Student: The target is a wheat (Triticum) dirigent protein, or one domain of it: MAAVPPNVEVSIVPAPTTYRKTILRNLWLGRTGDDTQKSLLEVAKFGHYVVVNWTVFEGEGNGAKLVARGQGSTIGAGSWISTYVIVFVDGRCWFKGSTLQVMGNALGVNGQLAVTGGTGEFALASGIIKVDFDKLTGVDHLTVEVYTPVFLGPCYAAAEN

The starting design is a 63-residue minibinder: MSDEEYLKLVKELDEWIAKNFSPKDAKFLRKFFKDNPFILDLDDVSLEDHKKMSKNLVKKHNQ

Folding the sequences together gives this model.
Amino acid sequence: MAAVPPNVEVSIVPAPTTYRKTILRNLWLGRTGDDTQKSLLEVAKFGHYVVVNWTVFEGEGNGAKLVARGQGSTIGAGSWISTYVIVFVDGRCWFKGSTLQVMGNALGVNGQLAVTGGTGEFALASGIIKVDFDKLTGVDHLTVEVYTPVFLGPCYAAAEN
Amino acid sequence: MSDEEYLKLVKELDEWIAKNFSPKDAKFLRKFFKDNPFILDLDDVSLEDHKKMSKNLVKKHNQ
């Protein structure tokens, strides 16, 4: 039985020339109900850990449709740091099954979180999520602005020789 | 907000919830705020805002 060494290929590719800009609007993040959040609350802030499985609906009220879930954590670390993955679940979306990786300070200026990456249709994504907290309802209104690189040049060849 | 302001707000809201809601509704509200502690740390959301939010949360939950 022969050992199989790791297969490592390295190549240099040109920078992307254009970006696809995707803006998702009319999104509402929900935090109520079973299996949406679990935390240990001790009245202190530091060390408080919340496991999240938030709902993301398009629209409000009876016509709202579940389009994604936000899965990860919010941690009290001097401030509140949110780190989660938005997983798209709506079959009407061309990006169903794709994800966005999100991180930021939940108390940050203007309520923005960074899109630090993505998978599937959002591979190599970057961007922002603007969070507008509705203090009358306790619900977040989200606007997602995400950019993915488009490689419109010639086909890339693997390194040879 | 400061840790002292945060803890005061948490305590005052918890006492207000206990006085103003049934045990069932108070349990729901306490879980909501326990699971969303950063909401209580927002500088532009006052105790009175949290009281209004609590009433709206219970109303929607009981529909």
């Amino acid at each position: 039985m022969a050992a199989v060494p790791p297969n490592v290929e390295v190549s240099i590719v040109p920078a992307p020339t254009t970006y696809r800009k995707t803006i998702l609007r009319n999104l509402w993040l929900g935090r109520t109900g079973d299996d949406t959040q679990k935390s240990l609350l001790e009245v202190a802030k530091f060390g408080h850990y919340v496991v999240v499985n938030w709902t993301v609906f398009e629209g409000e009220g009876n016509g709202a449709k579940l389009v994604a879930r936000g899965q990860g954590s919010t941690i009290g670390a001097g401030s509140w740091i949110s780190t989660y993955v938005i997983v798209f679940v709506d079959g009407r979306c061309w990006f169903k099954g794709s994800t966005l990786q999100v991180m930021g300070n939940a108390l940050g200026v203007n309520g923005q979180l960074a899109v630090t990456g993505g998978t599937g249709e959002f591979a190599l994504a970057s961007g922002i999520i603007k969070v507008d907290f509705d203090k009358l309802t306790g619900v977040d209104h989200l606007t997602v602005e995400v950019y993915t690189p488009v490689f419109l040049g010639p086909c890339y060849a693997a390194a040879e020789n | 907000m400061s840790d002292e302001e945060y803890l005061k707000l948490v305590k005052e809201l918890d006492e207000w919830i206990a006085k103003n809601f049934s045990p069932k509704d108070a349990k729901f509200l306490r879980k909501f705020f326990k699971d969303n502690p950063f909401i209580l740390d927002l500088d532009d959301v006052s105790l009175e805002d949290h009281k209004k939010m609590s009433k709206n949360l219970v109303k929607k939950h009981n529909q």

Where does it sit?

Tutor: Across target strands carrying Gln37, Ser39, His48, Trp80 and Phe133, and loops carrying Arg31, Lys45, Leu107 and Lys135. All structures and binding outcomes here are computed, and none is experimentally confirmed. Each trial alters the parent sequence, the best binder so far.

Student: What does p.Asp3Lys do?

Tutor: Predicted binding is essentially unchanged, and the parent sequence stays. In the binder's first helix, Asp3 forms a salt bridge with target Lys45, whereas lysine rests against target Ala44. That bridge seems dispensable.

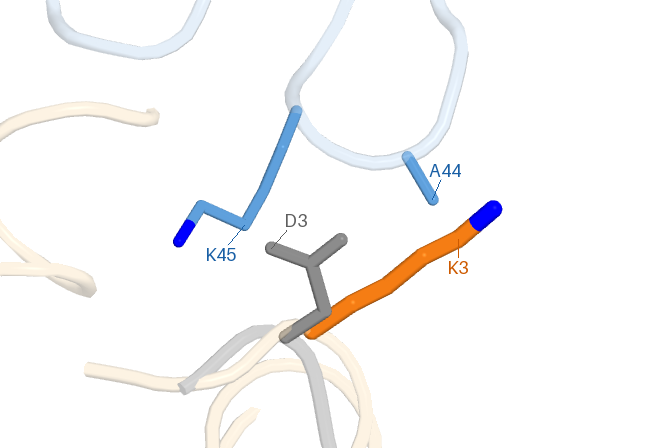
Position 3 in p.Asp3Lys, with the old side chain gray, the new one orange, and target Ala44 and Lys45 blue. Dashes in these pictures mark polar contacts in a single prediction; the discussion ignores those that don't recur across predictions.

Student: And p.Lys34Asn, in helix 2?

Tutor: The modelled interaction holds level, so it isn't adopted. Both residues hydrogen-bond to target Ser39 and His48 through their backbone, which may explain the tolerance. Asparagine's added hydrogen bond to target Glu42 brings no clear benefit.

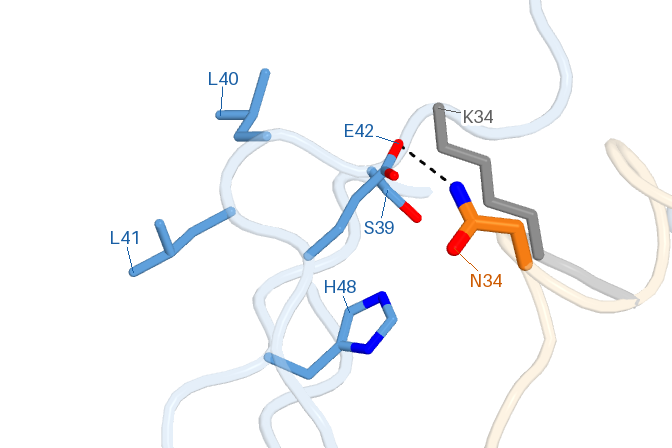
The p.Lys34Asn substitution beside target Ser39, Glu42 and His48.

Student: What about p.Ser2Gln/p.Phe32Asp/p.Asp41Lys?

Tutor: It is predicted to bind far more weakly, with no reliable pose. Binder Ser2 only grazes the target, but Phe32 lies against target Thr32, and Asp41 bonds with target Lys45 and Trp80. Reversing that charge could repel Lys45, though the three effects can't be separated.

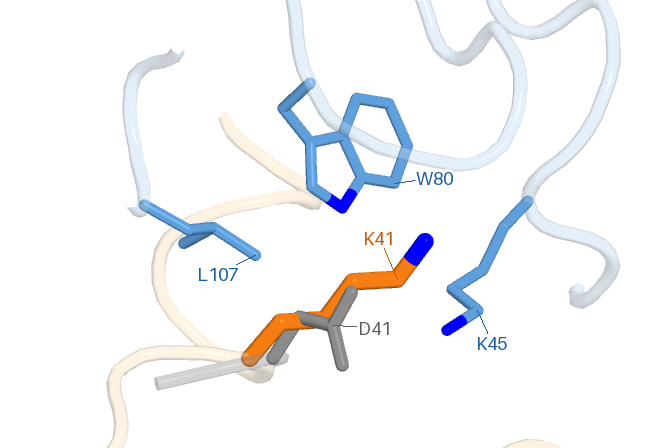
The p.Asp41Lys substitution, overlaid on the parent pose near target Lys45, Trp80 and Leu107.

Student: Next is p.Phe28Val/p.Pro37Phe.

Tutor: The modelled interaction gets weaker. Valine loses Phe28's contact with target Thr32. In helix 3, Pro37 nestles against target His48, Val50 and Trp80; phenylalanine keeps the last two and reaches target Gln37 and Thr74. The binder shifts, perhaps to accommodate the ring.

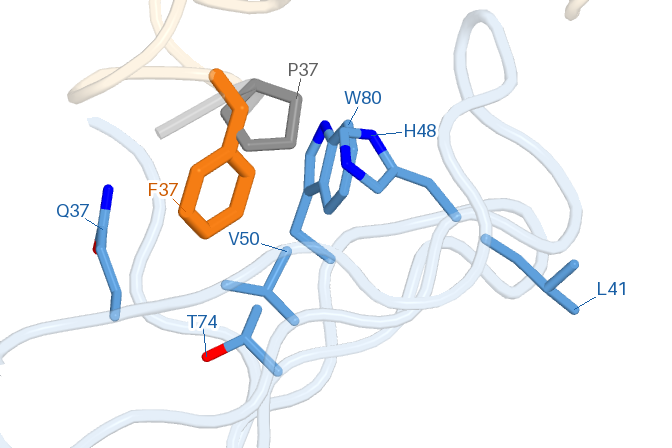
The p.Pro37Phe substitution among target Gln37, His48, Val50, Thr74 and Trp80.

Student: How does p.Phe33Met/p.Lys34Tyr/p.Met53Gln fare?

Tutor: Predicted binding is much weaker, and placement is uncertain. Binder Phe33 has no consistent target contact but may support the fold, while tyrosine might crowd position 34's backbone bonds. Glutamine also puts a polar group where Met53 meets target Phe133. Any could be responsible.

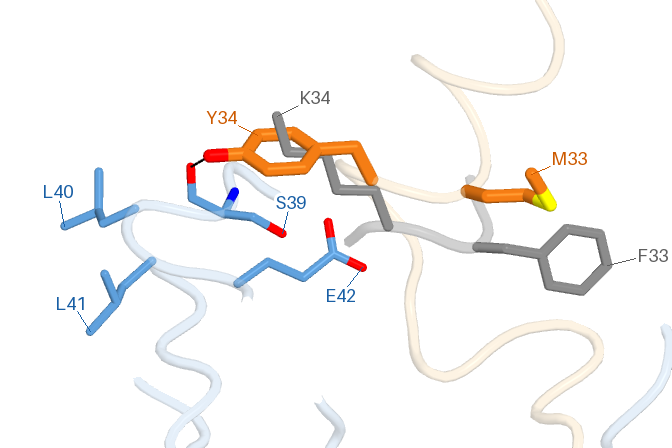
The p.Phe33Met/p.Lys34Tyr substitutions near target Ser39 and Glu42.

Student: And p.Ser2Gln/p.Asp35Gln/p.Ile39Glu?

Tutor: The modelled interaction weakens sharply, leaving no dependable pose. Binder Asp35 hydrogen-bonds to target Ser39, and Ile39 leans on target Phe133. Longer glutamine may misplace those bonds, and glutamate is a poor partner for an aromatic face.

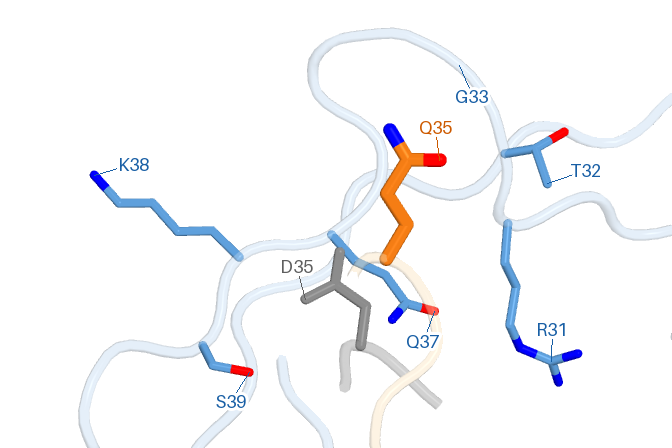
The p.Asp35Gln substitution beside target Gln37, Lys38 and Ser39.

Student: What happens with p.Phe38Glu/p.Leu42Phe?

Tutor: This is predicted to bind more tightly and becomes the parent sequence. Where binder Phe38 simply lies against target Arg31, glutamate forms a salt bridge, also hydrogen-bonding to target Gln37. Loop residue Phe42 keeps leucine's contacts with target Leu107 and Phe133, adding Ala106 and Gly108. Charge pairing and broader nonpolar coverage could both contribute.

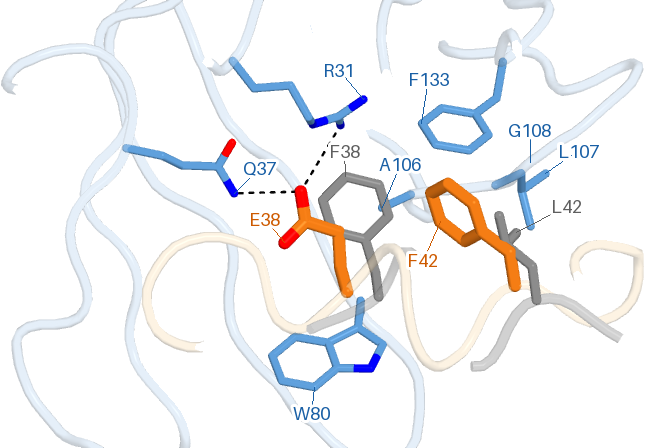
The p.Phe38Glu/p.Leu42Phe substitutions with target Arg31, Gln37, Leu107 and Phe133.

Student: Then p.Met53Leu, in helix 4?

Tutor: The modelled interaction gets stronger, and leucine is carried forward. Methionine touches target Phe133 and Gly138, while leucine settles against Thr137. Its less flexible side chain may seat the helix better, though the contacts alone don't explain the gain.

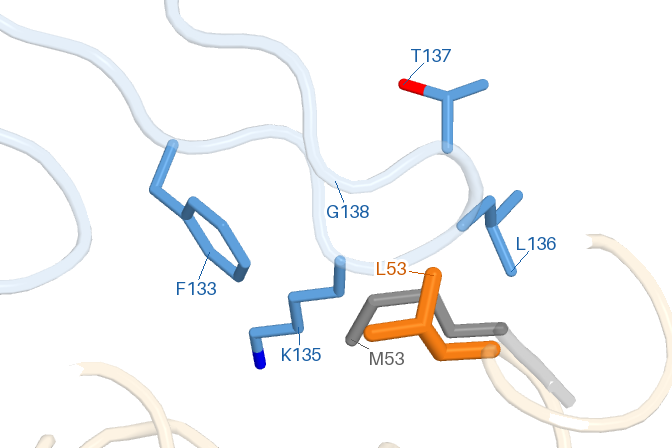
The p.Met53Leu substitution near target Phe133, Thr137 and Gly138.

Student: What does p.Val45Leu do?

Tutor: It is predicted to bind far more weakly, with no trustworthy pose. Binder Val45 sits in a loop against target Phe133 and Lys135. Leucine is also nonpolar but longer, so shape may matter in this parent sequence.

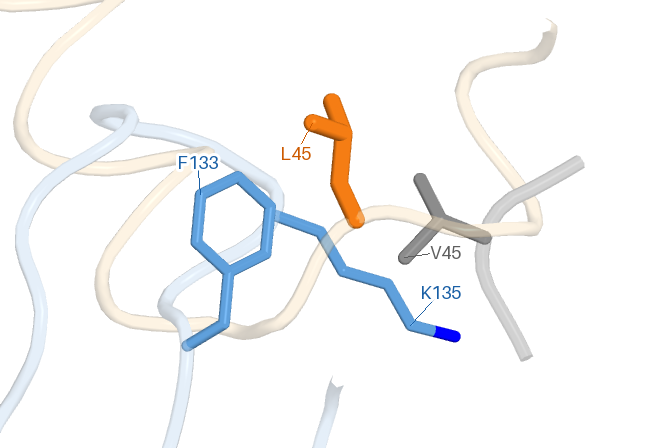
The p.Val45Leu substitution, overlaid on the parent pose beside target Phe133 and Lys135.

Student: And combined, as p.Asp3Lys/p.Val45Leu?

Tutor: Again the modelled interaction is much weaker and the pose unresolved. Lysine removes the acid pairing with target Lys45, but leucine is the likelier cause, since it has this effect alone.

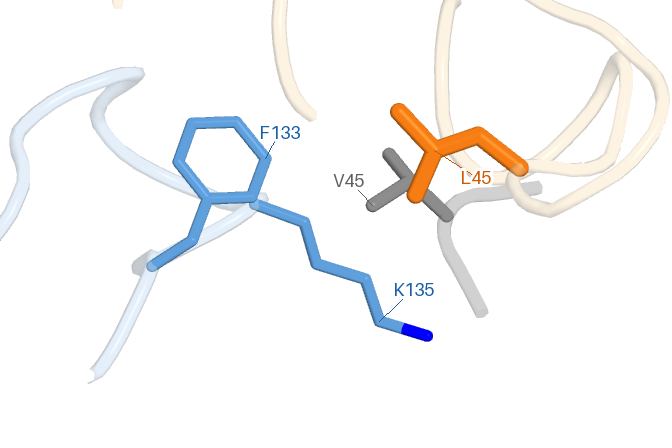
The p.Val45Leu substitution near target Phe133 and Lys135.

Student: What about p.Asp44Glu/p.Val45Ile/p.Asp49Asn?

Tutor: Predicted binding falls steeply, with no convincing placement. Binder Asp44 hydrogen-bonds to target Val109 and Lys135, Val45 touches Lys135, and Asp49 forms a salt bridge with it. These conservative-looking changes together enlarge two loop residues and remove a charge, all around one target lysine.

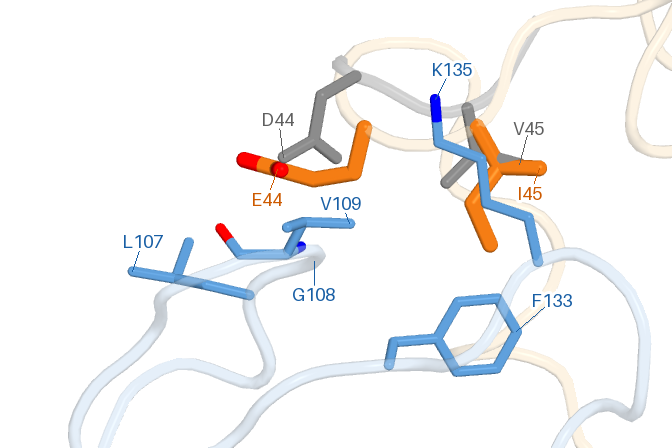
The p.Asp44Glu/p.Val45Ile substitutions, overlaid on the parent pose near target Val109, Phe133 and Lys135.

Student: Next, p.Asp3Glu/p.Lys34Leu/p.Asp35Leu?

Tutor: The modelled interaction gets far weaker. Binder Glu3 only brushes target Lys45. Leu34 loses the bonds to target Glu42 and His48, and Leu35 those to Gln37 and Ser39. The binder moves, with Leu34 meeting target Lys38 and Leu40; nonpolar contact apparently doesn't replace the polar network.

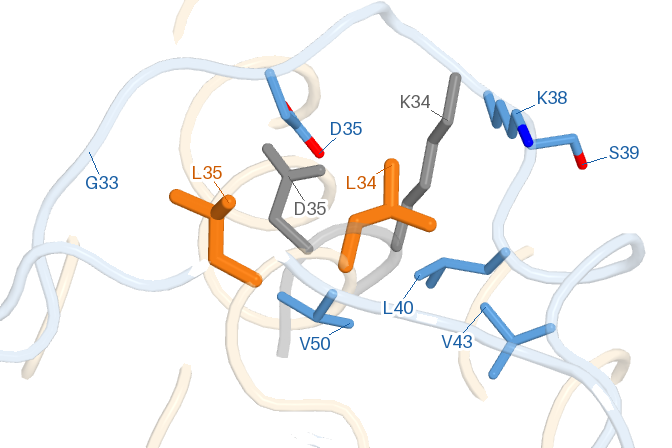
The p.Lys34Leu/p.Asp35Leu substitutions near target Gly33, Lys38, Ser39 and Leu40.

Student: And p.Asp3Lys/p.Leu7Gln/p.Asn36Thr?

Tutor: It is predicted to bind more tightly, so all three enter the parent sequence. Binder Lys3 gives up its salt bridge, and Gln7 touches target Ala44 as leucine does. Thr36 keeps asparagine's hydrogen bond to target Gln37 but not to Arg31. Binder Lys34 and Asp35 regain bonds to target Ser39, which may help, but no single substitution can be credited.

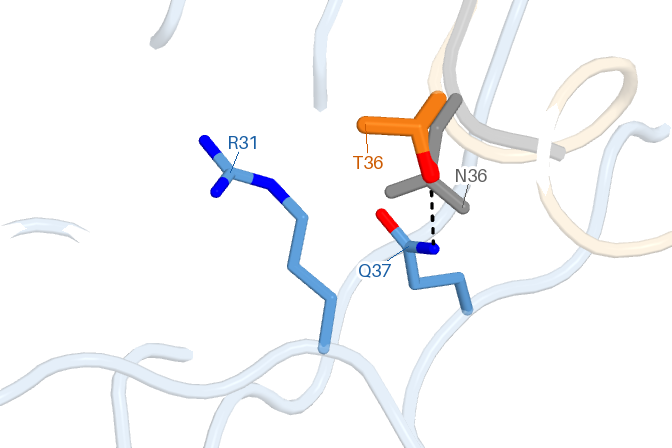
The p.Asn36Thr substitution beside target Arg31 and Gln37.

Student: How about p.Asp35Met/p.Phe42Tyr/p.Val45Ile?

Tutor: Much weaker binding is predicted. Methionine cannot reproduce Asp35's hydrogen bonds to target Ser39, and tyrosine loses Phe42's contact with target Ala106. Ile45 keeps valine's partners, although neighboring Asp44 loses its backbone bond to target Lys135. Lost hydrogen bonding is a plausible cause.

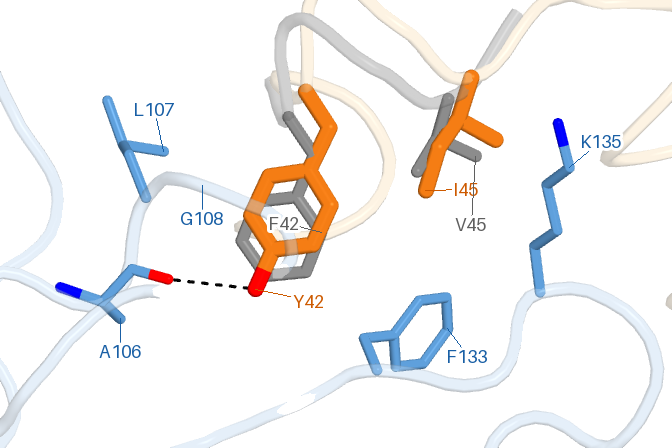
The p.Phe42Tyr/p.Val45Ile substitutions with target Ala106, Leu107, Phe133 and Lys135.

Student: What does p.Leu53Tyr do?

Tutor: The modelled interaction becomes far weaker, with no credible pose. Binder Leu53 fits against target Thr137 and Gly138, where a large ring with a hydroxyl probably lacks room.

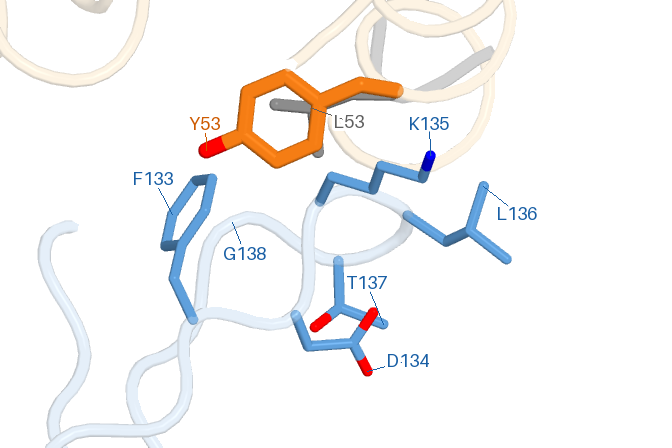
The p.Leu53Tyr substitution near target Phe133, Thr137 and Gly138.

Student: And p.Val10Lys/p.Val45Leu?

Tutor: Predicted binding is about the same, and the parent sequence stays. Binder Val10 makes no regular contact, but lysine forms a salt bridge with target Glu42. Leu45 now holds valine's contacts with target Phe133 and Lys135, though Asp44's backbone bond goes. The new bridge may compensate, or this parent may accommodate leucine better.

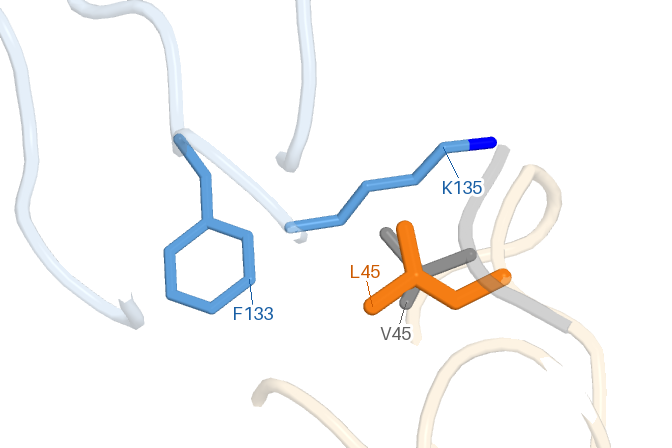
The p.Val45Leu substitution against target Phe133 and Lys135.

Student: What about p.Thr36Asn/p.Phe42Arg?

Tutor: This is predicted to bind more weakly. Binder Asn36 recovers its hydrogen bond to target Arg31. Arg42 still reaches target Leu107 and Phe133 but loses Ala106 and Gly108. A flexible, charged side chain probably suits that patch poorly, though the reversion may also matter.

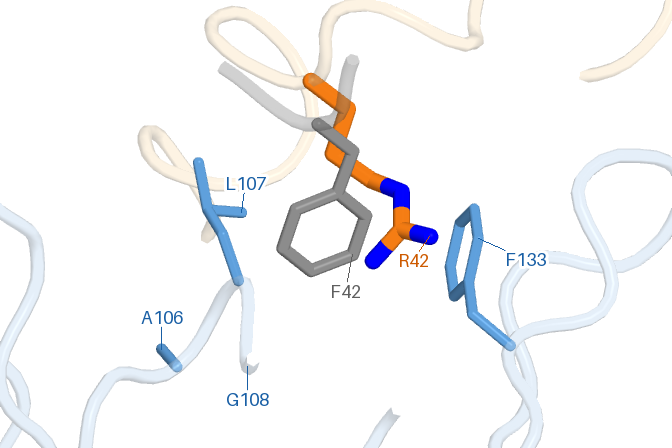
The p.Phe42Arg substitution with target Ala106, Leu107, Gly108 and Phe133.

Student: And p.Tyr6Phe/p.Lys31Ala/p.Leu53Glu?

Tutor: The modelled interaction gets much weaker, and no pose is dependable. Binder Tyr6, which touches target Lys45 and Trp80, loses its hydroxyl; Lys31 scarcely reaches the target. Glutamate brings charge to Leu53's seat by target Thr137, a possible but unisolated cause.

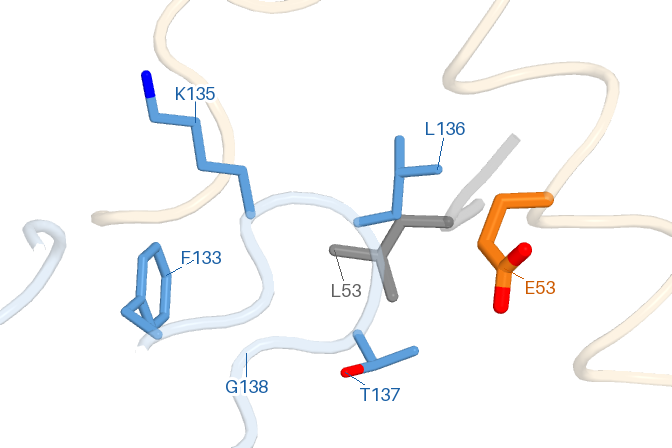
The p.Leu53Glu substitution near target Lys135, Thr137 and Gly138.

Student: Which design comes out best?

Tutor: The one carrying p.Asp3Lys/p.Leu7Gln/p.Asn36Thr/p.Phe38Glu/p.Leu42Phe/p.Met53Leu, with a confidently modelled interface and far tighter predicted binding than the start: MSKEEYQKLVKELDEWIAKNFSPKDAKFLRKFFKDTPEILDFDDVSLEDHKKLSKNLVKKHNQ

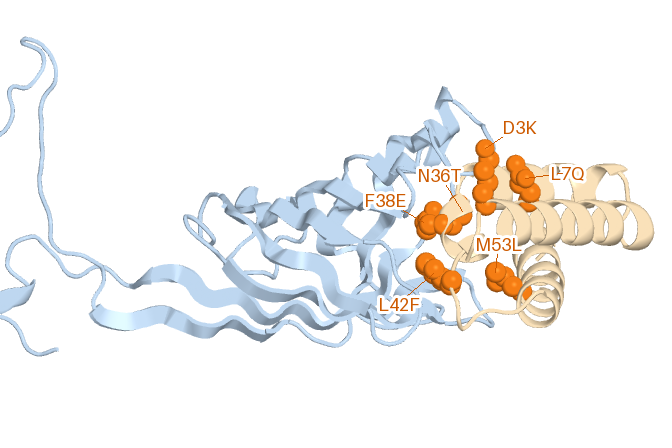
The final complex, target pale blue and binder pale orange, with substituted side chains as orange spheres.

Student: So what does this target want?

Tutor: The predictions favor polar anchors around a closely fitted nonpolar center. Binder Lys34's backbone, Asp35 and Thr36 hydrogen-bond to the target strand bearing Gln37 and Ser39. Acids at binder positions 38, 41 and 49 meet target Arg31, Lys45 and Lys135, respectively.

Binder Pro37 rests on target Trp80, while Ile39, Phe42 and compact Val45 cover target Phe133, with Phe42 extending to Leu107. At binder position 53, medium-sized nonpolar leucine is favored.

The clearest things to avoid are tyrosine at 53 and, depending on context, leucine at 45. Combined substitutions also argue against replacing Asp35, reversing Asp41's charge, enlarging Pro37, or putting charge at 39, 42 or 53.